# Designing a minibinder for small ribosomal subunit protein bS20

The target is small ribosomal subunit protein bS20, from the Terrabacteria group.

Target sequence: MPNIKSVIKDVKRSRQRQLRNQAAKSQIKTFVKKARTVIADTTADQATVTTTVSKTVSVIDKAWKRGIIHKNAANRRKSRLQKRVNAAKAAATA

Starting binder sequence: PSESEERRERRRRMRKFLRRLEDILEELIDILEERKENTSSEEEKGWVRARIQMLKNELEIVRAFLLQ

Co-folded model of the target and the binder:
Amino acid sequence: MPNIKSVIKDVKRSRQRQLRNQAAKSQIKTFVKKARTVIADTTADQATVTTTVSKTVSVIDKAWKRGIIHKNAANRRKSRLQKRVNAAKAAATA
Amino acid sequence: PSESEERRERRRRMRKFLRRLEDILEELIDILEERKENTSSEEEKGWVRARIQMLKNELEIVRAFLLQ
Repeated sequence: MPNIKSVIKDVKRSRQRQLRNQAAKSQIKTFVKKARTVIADTTADQATVTTTVSKTVSVIDKAWKRGIIHKNAANRRKSRLQKRVNAAKAAATA
Repeated sequence: PSESEERRERRRRMRKFLRRLEDILEELIDILEERKENTSSEEEKGWVRARIQMLKNELEIVRAFLLQ
């Protein structure tokens, strides 16, 4: 029977991650909408278009690289736990 | 095994996200390409072309991850 406090903590962490991901997706949608408008506006000058494109690339970069980093950190944590379990098991057998 | 299924699901979600980014980048490139074609200013064509290249560089990275 799973520990109720552990299940509640897991749900809270999953909810917080979900909220961060939704905020990142909303931020991309907002920047993309603005970028379309600015880039299509032939009266927008070089500085405005350049800043908009650079910021859009930066927002996209951060959003998907953050997702990759989070996945790799979780995998490393699992590997560390298994290594510790193996070491404890070997010590108990010795 | 549920862990193997979780890895496949996470990979599918990441690929879906990357395809959305690919579509966005292609659209922004298309808009800038049209602006470049519609201007008579060689100076504007120059800096627009540079911004298209910035977007193409990001698009190539996204596409490389989609091939994995």

Every structure here is predicted, and the binding outcomes are computed from those models rather than measured.

## The binder's second helix and the target's loop

What does M54→K, in the starting binder's second helix, do to binding?

Result: Predicted binding is about the same, so the starting design remains the running best. Both side chains rest against the target's S54, suggesting that lysine's carbon chain can stand in for methionine.

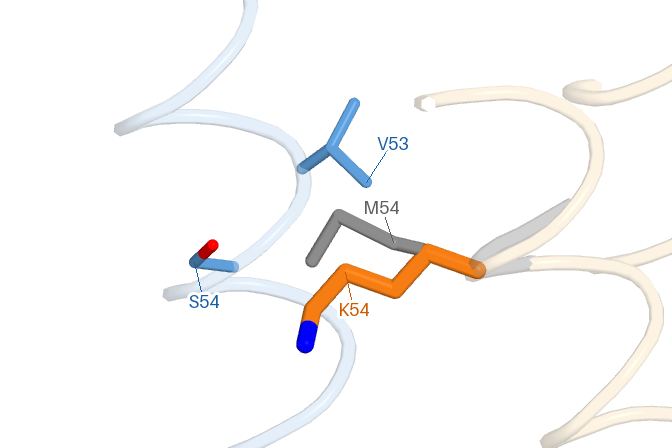
M54→K beside target V53 and S54, with the old side chain gray, the new one orange and target residues blue. Each close-up shows one of several predicted models, with close polar atoms joined by dashes; the discussion ignores those that don't recur across predictions.

How does F65→L, near the end of that helix, fare?

Result: This candidate is a far better predicted binder and becomes the running best. Leucine keeps phenylalanine's contacts with target W64 and I68, but the binder shifts: its E58 gains a hydrogen bond to the backbone of target D61, and its L18 leaves W64. The smaller hydrophobic side chain may let the helices settle more favorably.

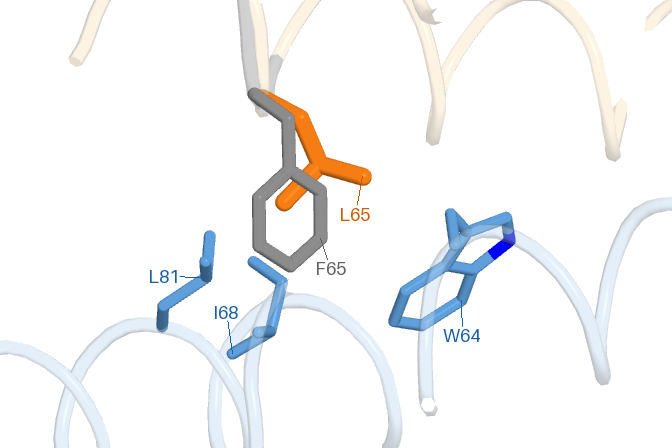
F65→L with target W64, I68 and L81.

With L65 carried forward, what follows from R35→K in the first helix?

Result: Predicted binding is far weaker. Arginine donates a hydrogen bond to the backbone of A44 in the target's loop, whereas the lysine candidate cannot be placed reliably. Positive charge alone appears insufficient.

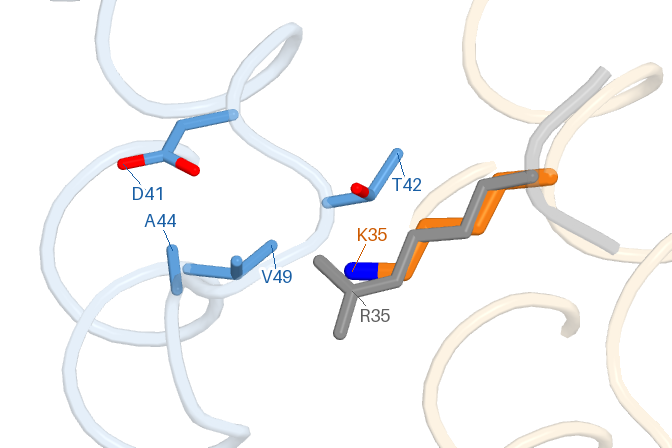
R35→K overlaid on the earlier pose, near target D41, T42 and A44.

## Along the target helix bearing T50 and I60

How does the first-helix change L25→Y compare?

Result: It comes out far behind in the prediction. Leucine touches target I60, and with tyrosine the binding arrangement becomes uncertain. A bulky ring with a polar tip may fit this nonpolar spot poorly.

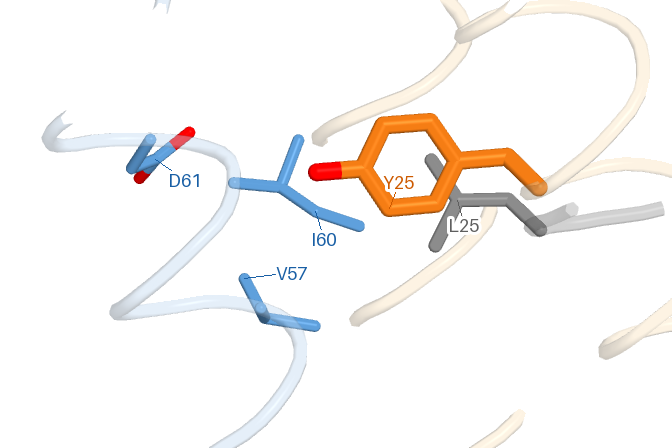
L25→Y with target V57, I60 and D61.

What about R51→Y, in the second helix?

Result: The prediction is roughly level, and the change is not kept. Like arginine, tyrosine hydrogen-bonds to target T50 and lies against T50 and V53. It also reaches target V49, while binder L28 loses target I39.

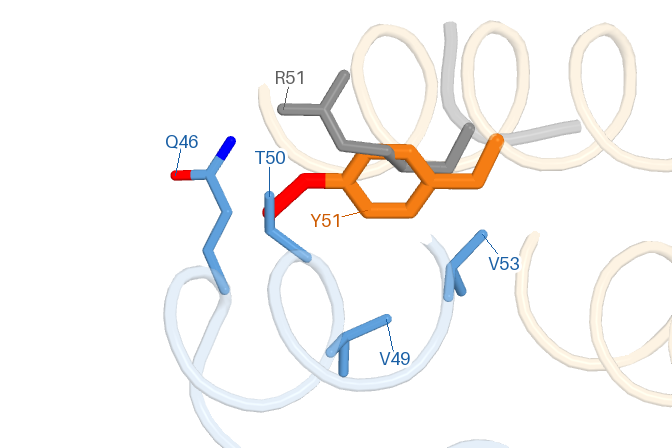
R51→Y with target Q46, V49, T50 and V53.

What happens when E58→K reverses a charge on the second helix?

Result: The change is predicted to impair binding severely, leaving no dependable model of the complex. Although glutamate sits near the like-charged target D61, it hydrogen-bonds to that residue's backbone and to target W64, and touches V57 and I60. These interactions probably matter more than relieving the repulsion.

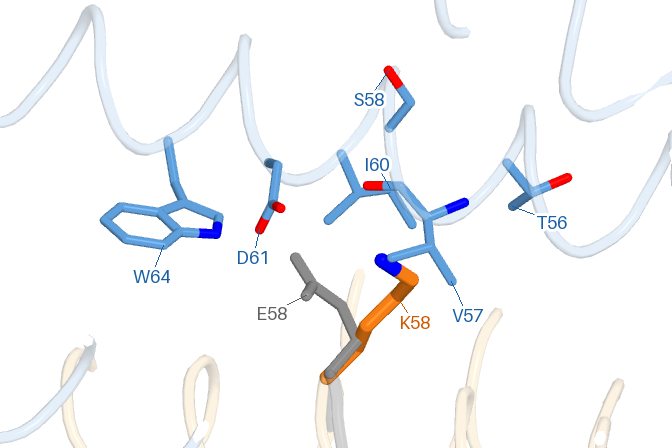
E58→K overlaid on the earlier pose, near target V57, I60, D61 and W64.

## Around the target's R36 and the adjoining loop

How does E27→V, in the first helix, affect binding?

Result: The candidate is predicted to bind much more weakly. Glutamate forms a salt bridge with target R36, which valine cannot do. That loss plausibly explains why the binder's position becomes uncertain.

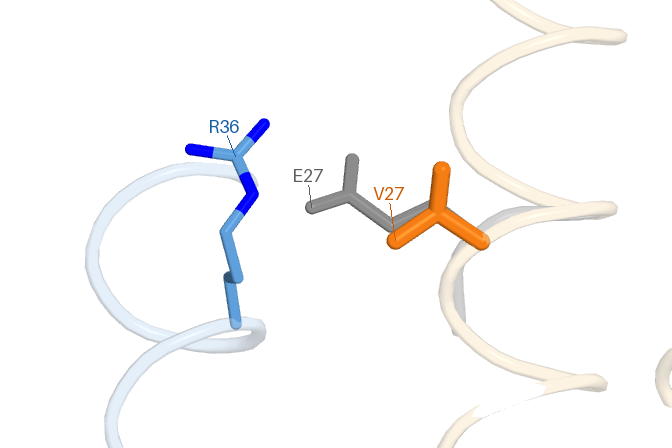
E27→V overlaid on the earlier pose, beside target R36.

What does R35→I do opposite the target's loop?

Result: It gives a far poorer predicted binder, with no clear docking arrangement. Isoleucine's hydrocarbon side chain cannot reproduce arginine's hydrogen bond to the backbone of target A44.

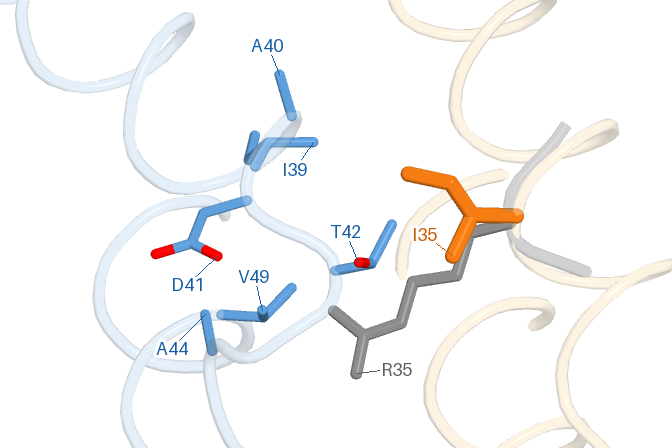
R35→I overlaid on the earlier pose, near target I39, D41 and A44.

Where does the first-helix change I31→E rank?

Result: It falls far behind in the prediction. Isoleucine lies against target R36, I39 and A40, while the glutamate candidate has no trustworthy placement. Losing that nonpolar contact may be more than this version of the binder tolerates.

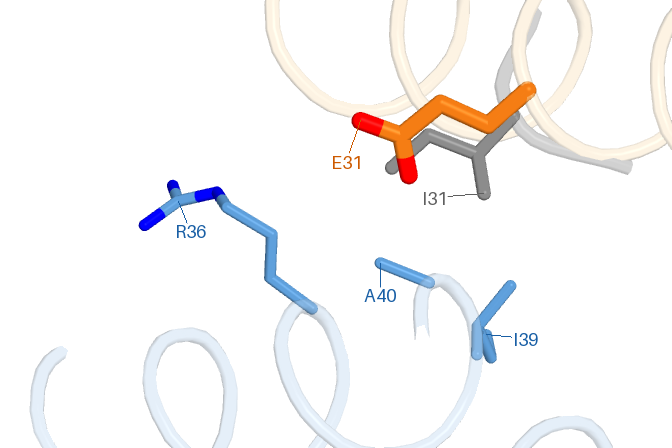
I31→E overlaid on the earlier pose, near target R36, I39 and A40.

## The margins of the interface

What is the effect of N57→F, in the second helix?

Result: Predicted binding is much weaker, and the complex is no longer modelled with confidence. Asparagine has no consistent target partner, so the contacts do not explain this.

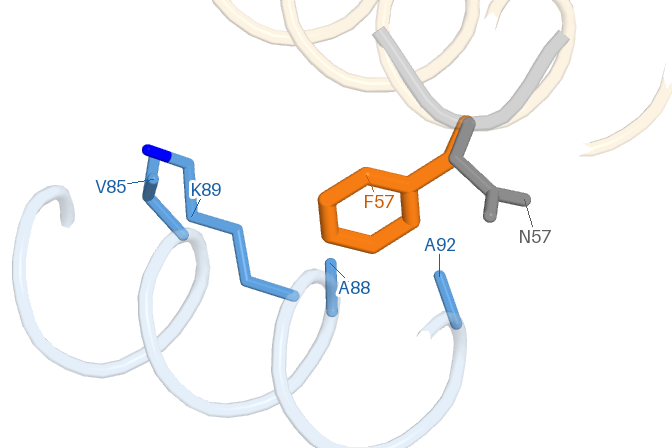
N57→F overlaid on the earlier pose, near target V85, A88, K89 and A92.

How does R11→E, early in the first helix, turn out?

Result: It is predicted to improve binding and joins L65 in the running best. Arginine sits near the positive target K71, whereas glutamate makes no steady contact. The likely benefit is the removal of repulsion.

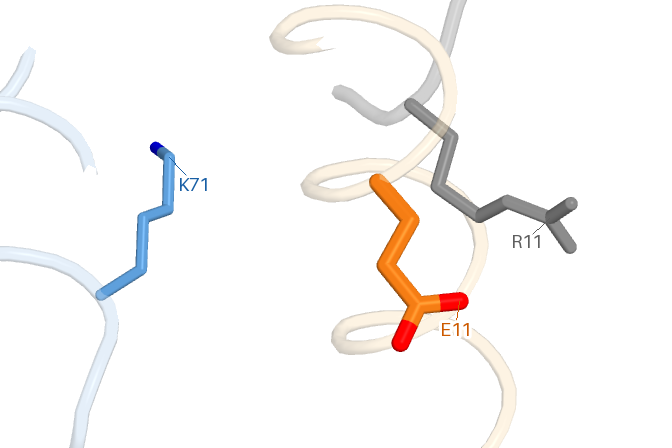
R11→E with target K71.

On this background, what does R35→F do?

Result: The candidate is a much poorer predicted binder and lacks a reliable placement. Here arginine hydrogen-bonds to the backbone of target D41 and A44 and touches T42. Together with the lysine and isoleucine outcomes, this suggests that the loop needs arginine's reach and multiple hydrogen-bond donors.

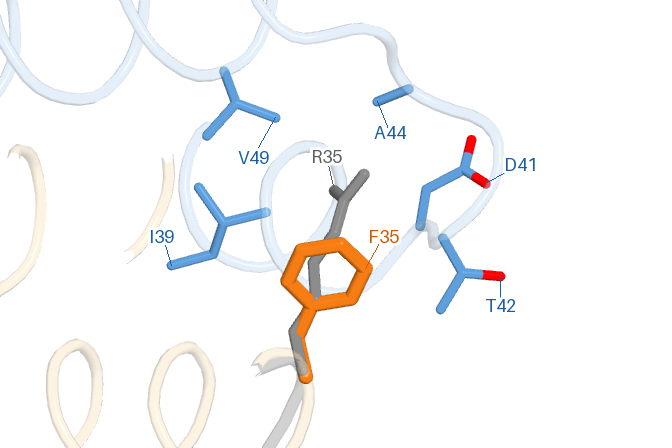
R35→F overlaid on the earlier pose, near target D41, T42 and A44.

## The central contact surface

How does L21→F, midway along the first helix, compare?

Result: It is predicted to bind far more weakly. Leucine nestles against target I60 and W64, while phenylalanine meets I60 and D61 in a shifted complex. Binder F17 and L18 gain target W64 and binder I24 gains I60, but binder L25 and E58 lose I60 and binder R51 loses V53. The larger ring seems to force a less favorable fit.

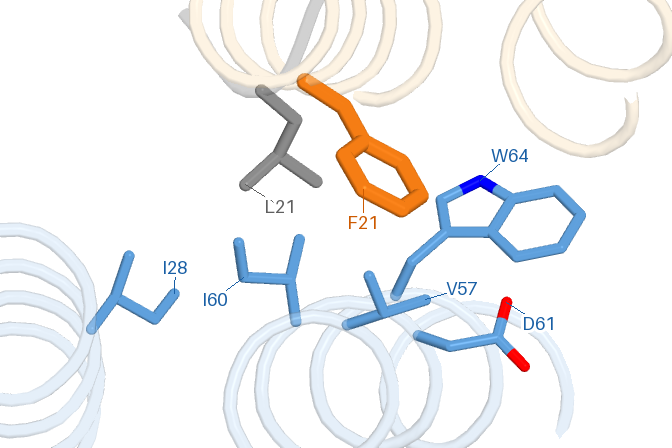
L21→F with target I60, D61 and W64.

What comes of I61→E, in the second helix?

Result: This is predicted to impair binding greatly. Both side chains contact target W64, but glutamate brings a negative charge close to target D61. Repulsion and reduced hydrophobicity probably both contribute.

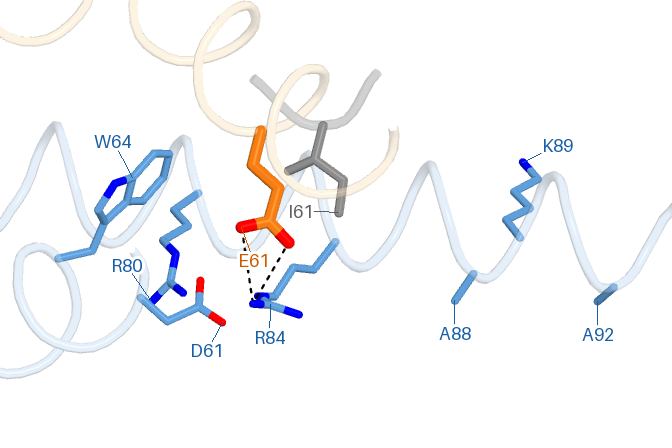
I61→E with target D61, W64, R80 and R84.

How does the binder fare with R51→V?

Result: It comes out ahead in the prediction, and V51 is carried forward. Valine keeps contact with target T50 and V53 without the hydrogen bond. Binder F17 gains target W64, binder L28 gains A35, and binder R35 adds a hydrogen bond to the backbone of target I39. Since bulky tyrosine is neutral here, compactness may be what helps.

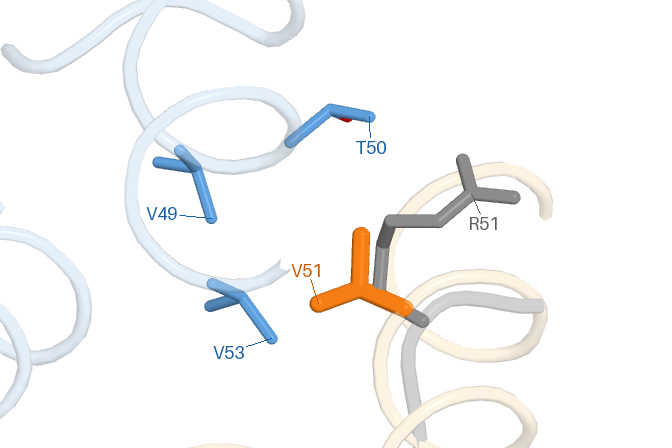
R51→V with target V49, T50 and V53.

What does I31→E do with E11 and V51 now in the binder?

Result: Predicted binding is essentially unchanged, so the running best keeps I31. Glutamate trades contacts with target I39 and A40 for a salt bridge to R36. Binder L28 loses target A35, R36 and I39, while binder R35 gains a hydrogen bond to the backbone of target V38 and binder M54 reaches V57. The contrast with the earlier I31→E candidate suggests that a change's cost depends on the surrounding sequence.

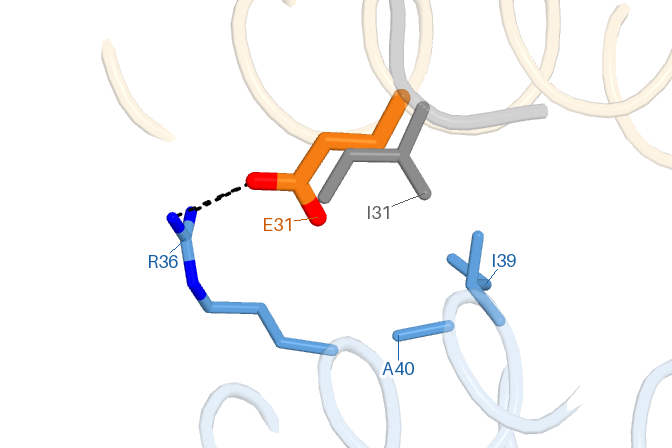
I31→E with target R36, I39 and A40.

What is the outcome of L25→P, within the first helix?

Result: Predicted binding is weaker. Both residues only graze target I60. Binder I24 gains that contact, but binder F17 loses target W64, binder E58 no longer rests against D61, and binder R35 loses its bond to the I39 backbone. Proline may disturb the helix and so displace other contacts.

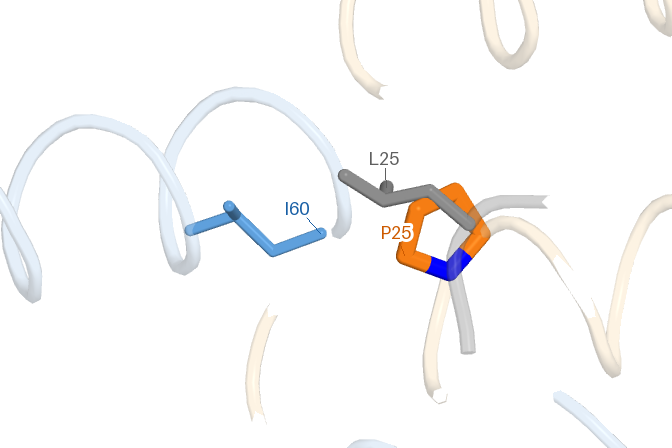
L25→P with target I60.

## The interface as a whole

The best design overall carries R11→E + R51→V + F65→L and is predicted to bind far more tightly than the start.

Final binder sequence: PSESEERRERERRMRKFLRRLEDILEELIDILEERKENTSSEEEKGWVRAVIQMLKNELEIVRALLLQ

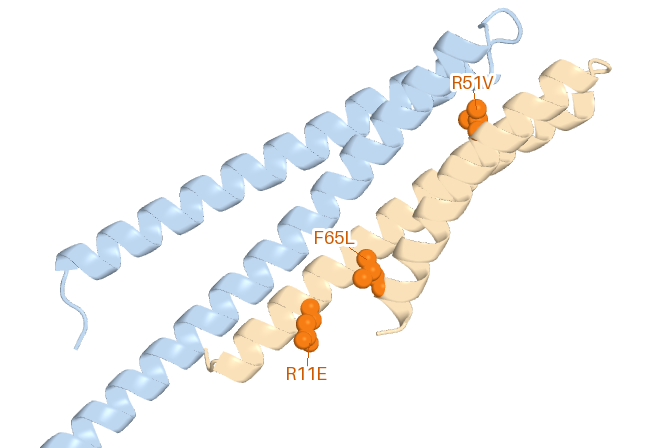
The final complex, with the target pale blue, the binder pale orange and side chains that differ from the start as orange spheres.

The predictions favor a hydrophobic binder face with specific polar anchors: R35 for the backbone in and beside the target's loop, E27 for target R36, and E58 for target W64 and the D61 backbone. Binder F17, L21, I61 and L65 surround target W64, while binder L28, I31 and L32 cover target I39.

Modestly sized aliphatic side chains are favored, with leucine at binder positions 21, 25 and 65, isoleucine at 61 and valine at 51. Isoleucine is the safer choice at 31, position 54 tolerates lysine, and glutamate is preferred to arginine at 11, near target K71. The predictions argue against replacing the polar anchors, placing aromatic rings at binder positions 21, 25, 57 or 65, putting proline at 25, or adding negative charge at 61.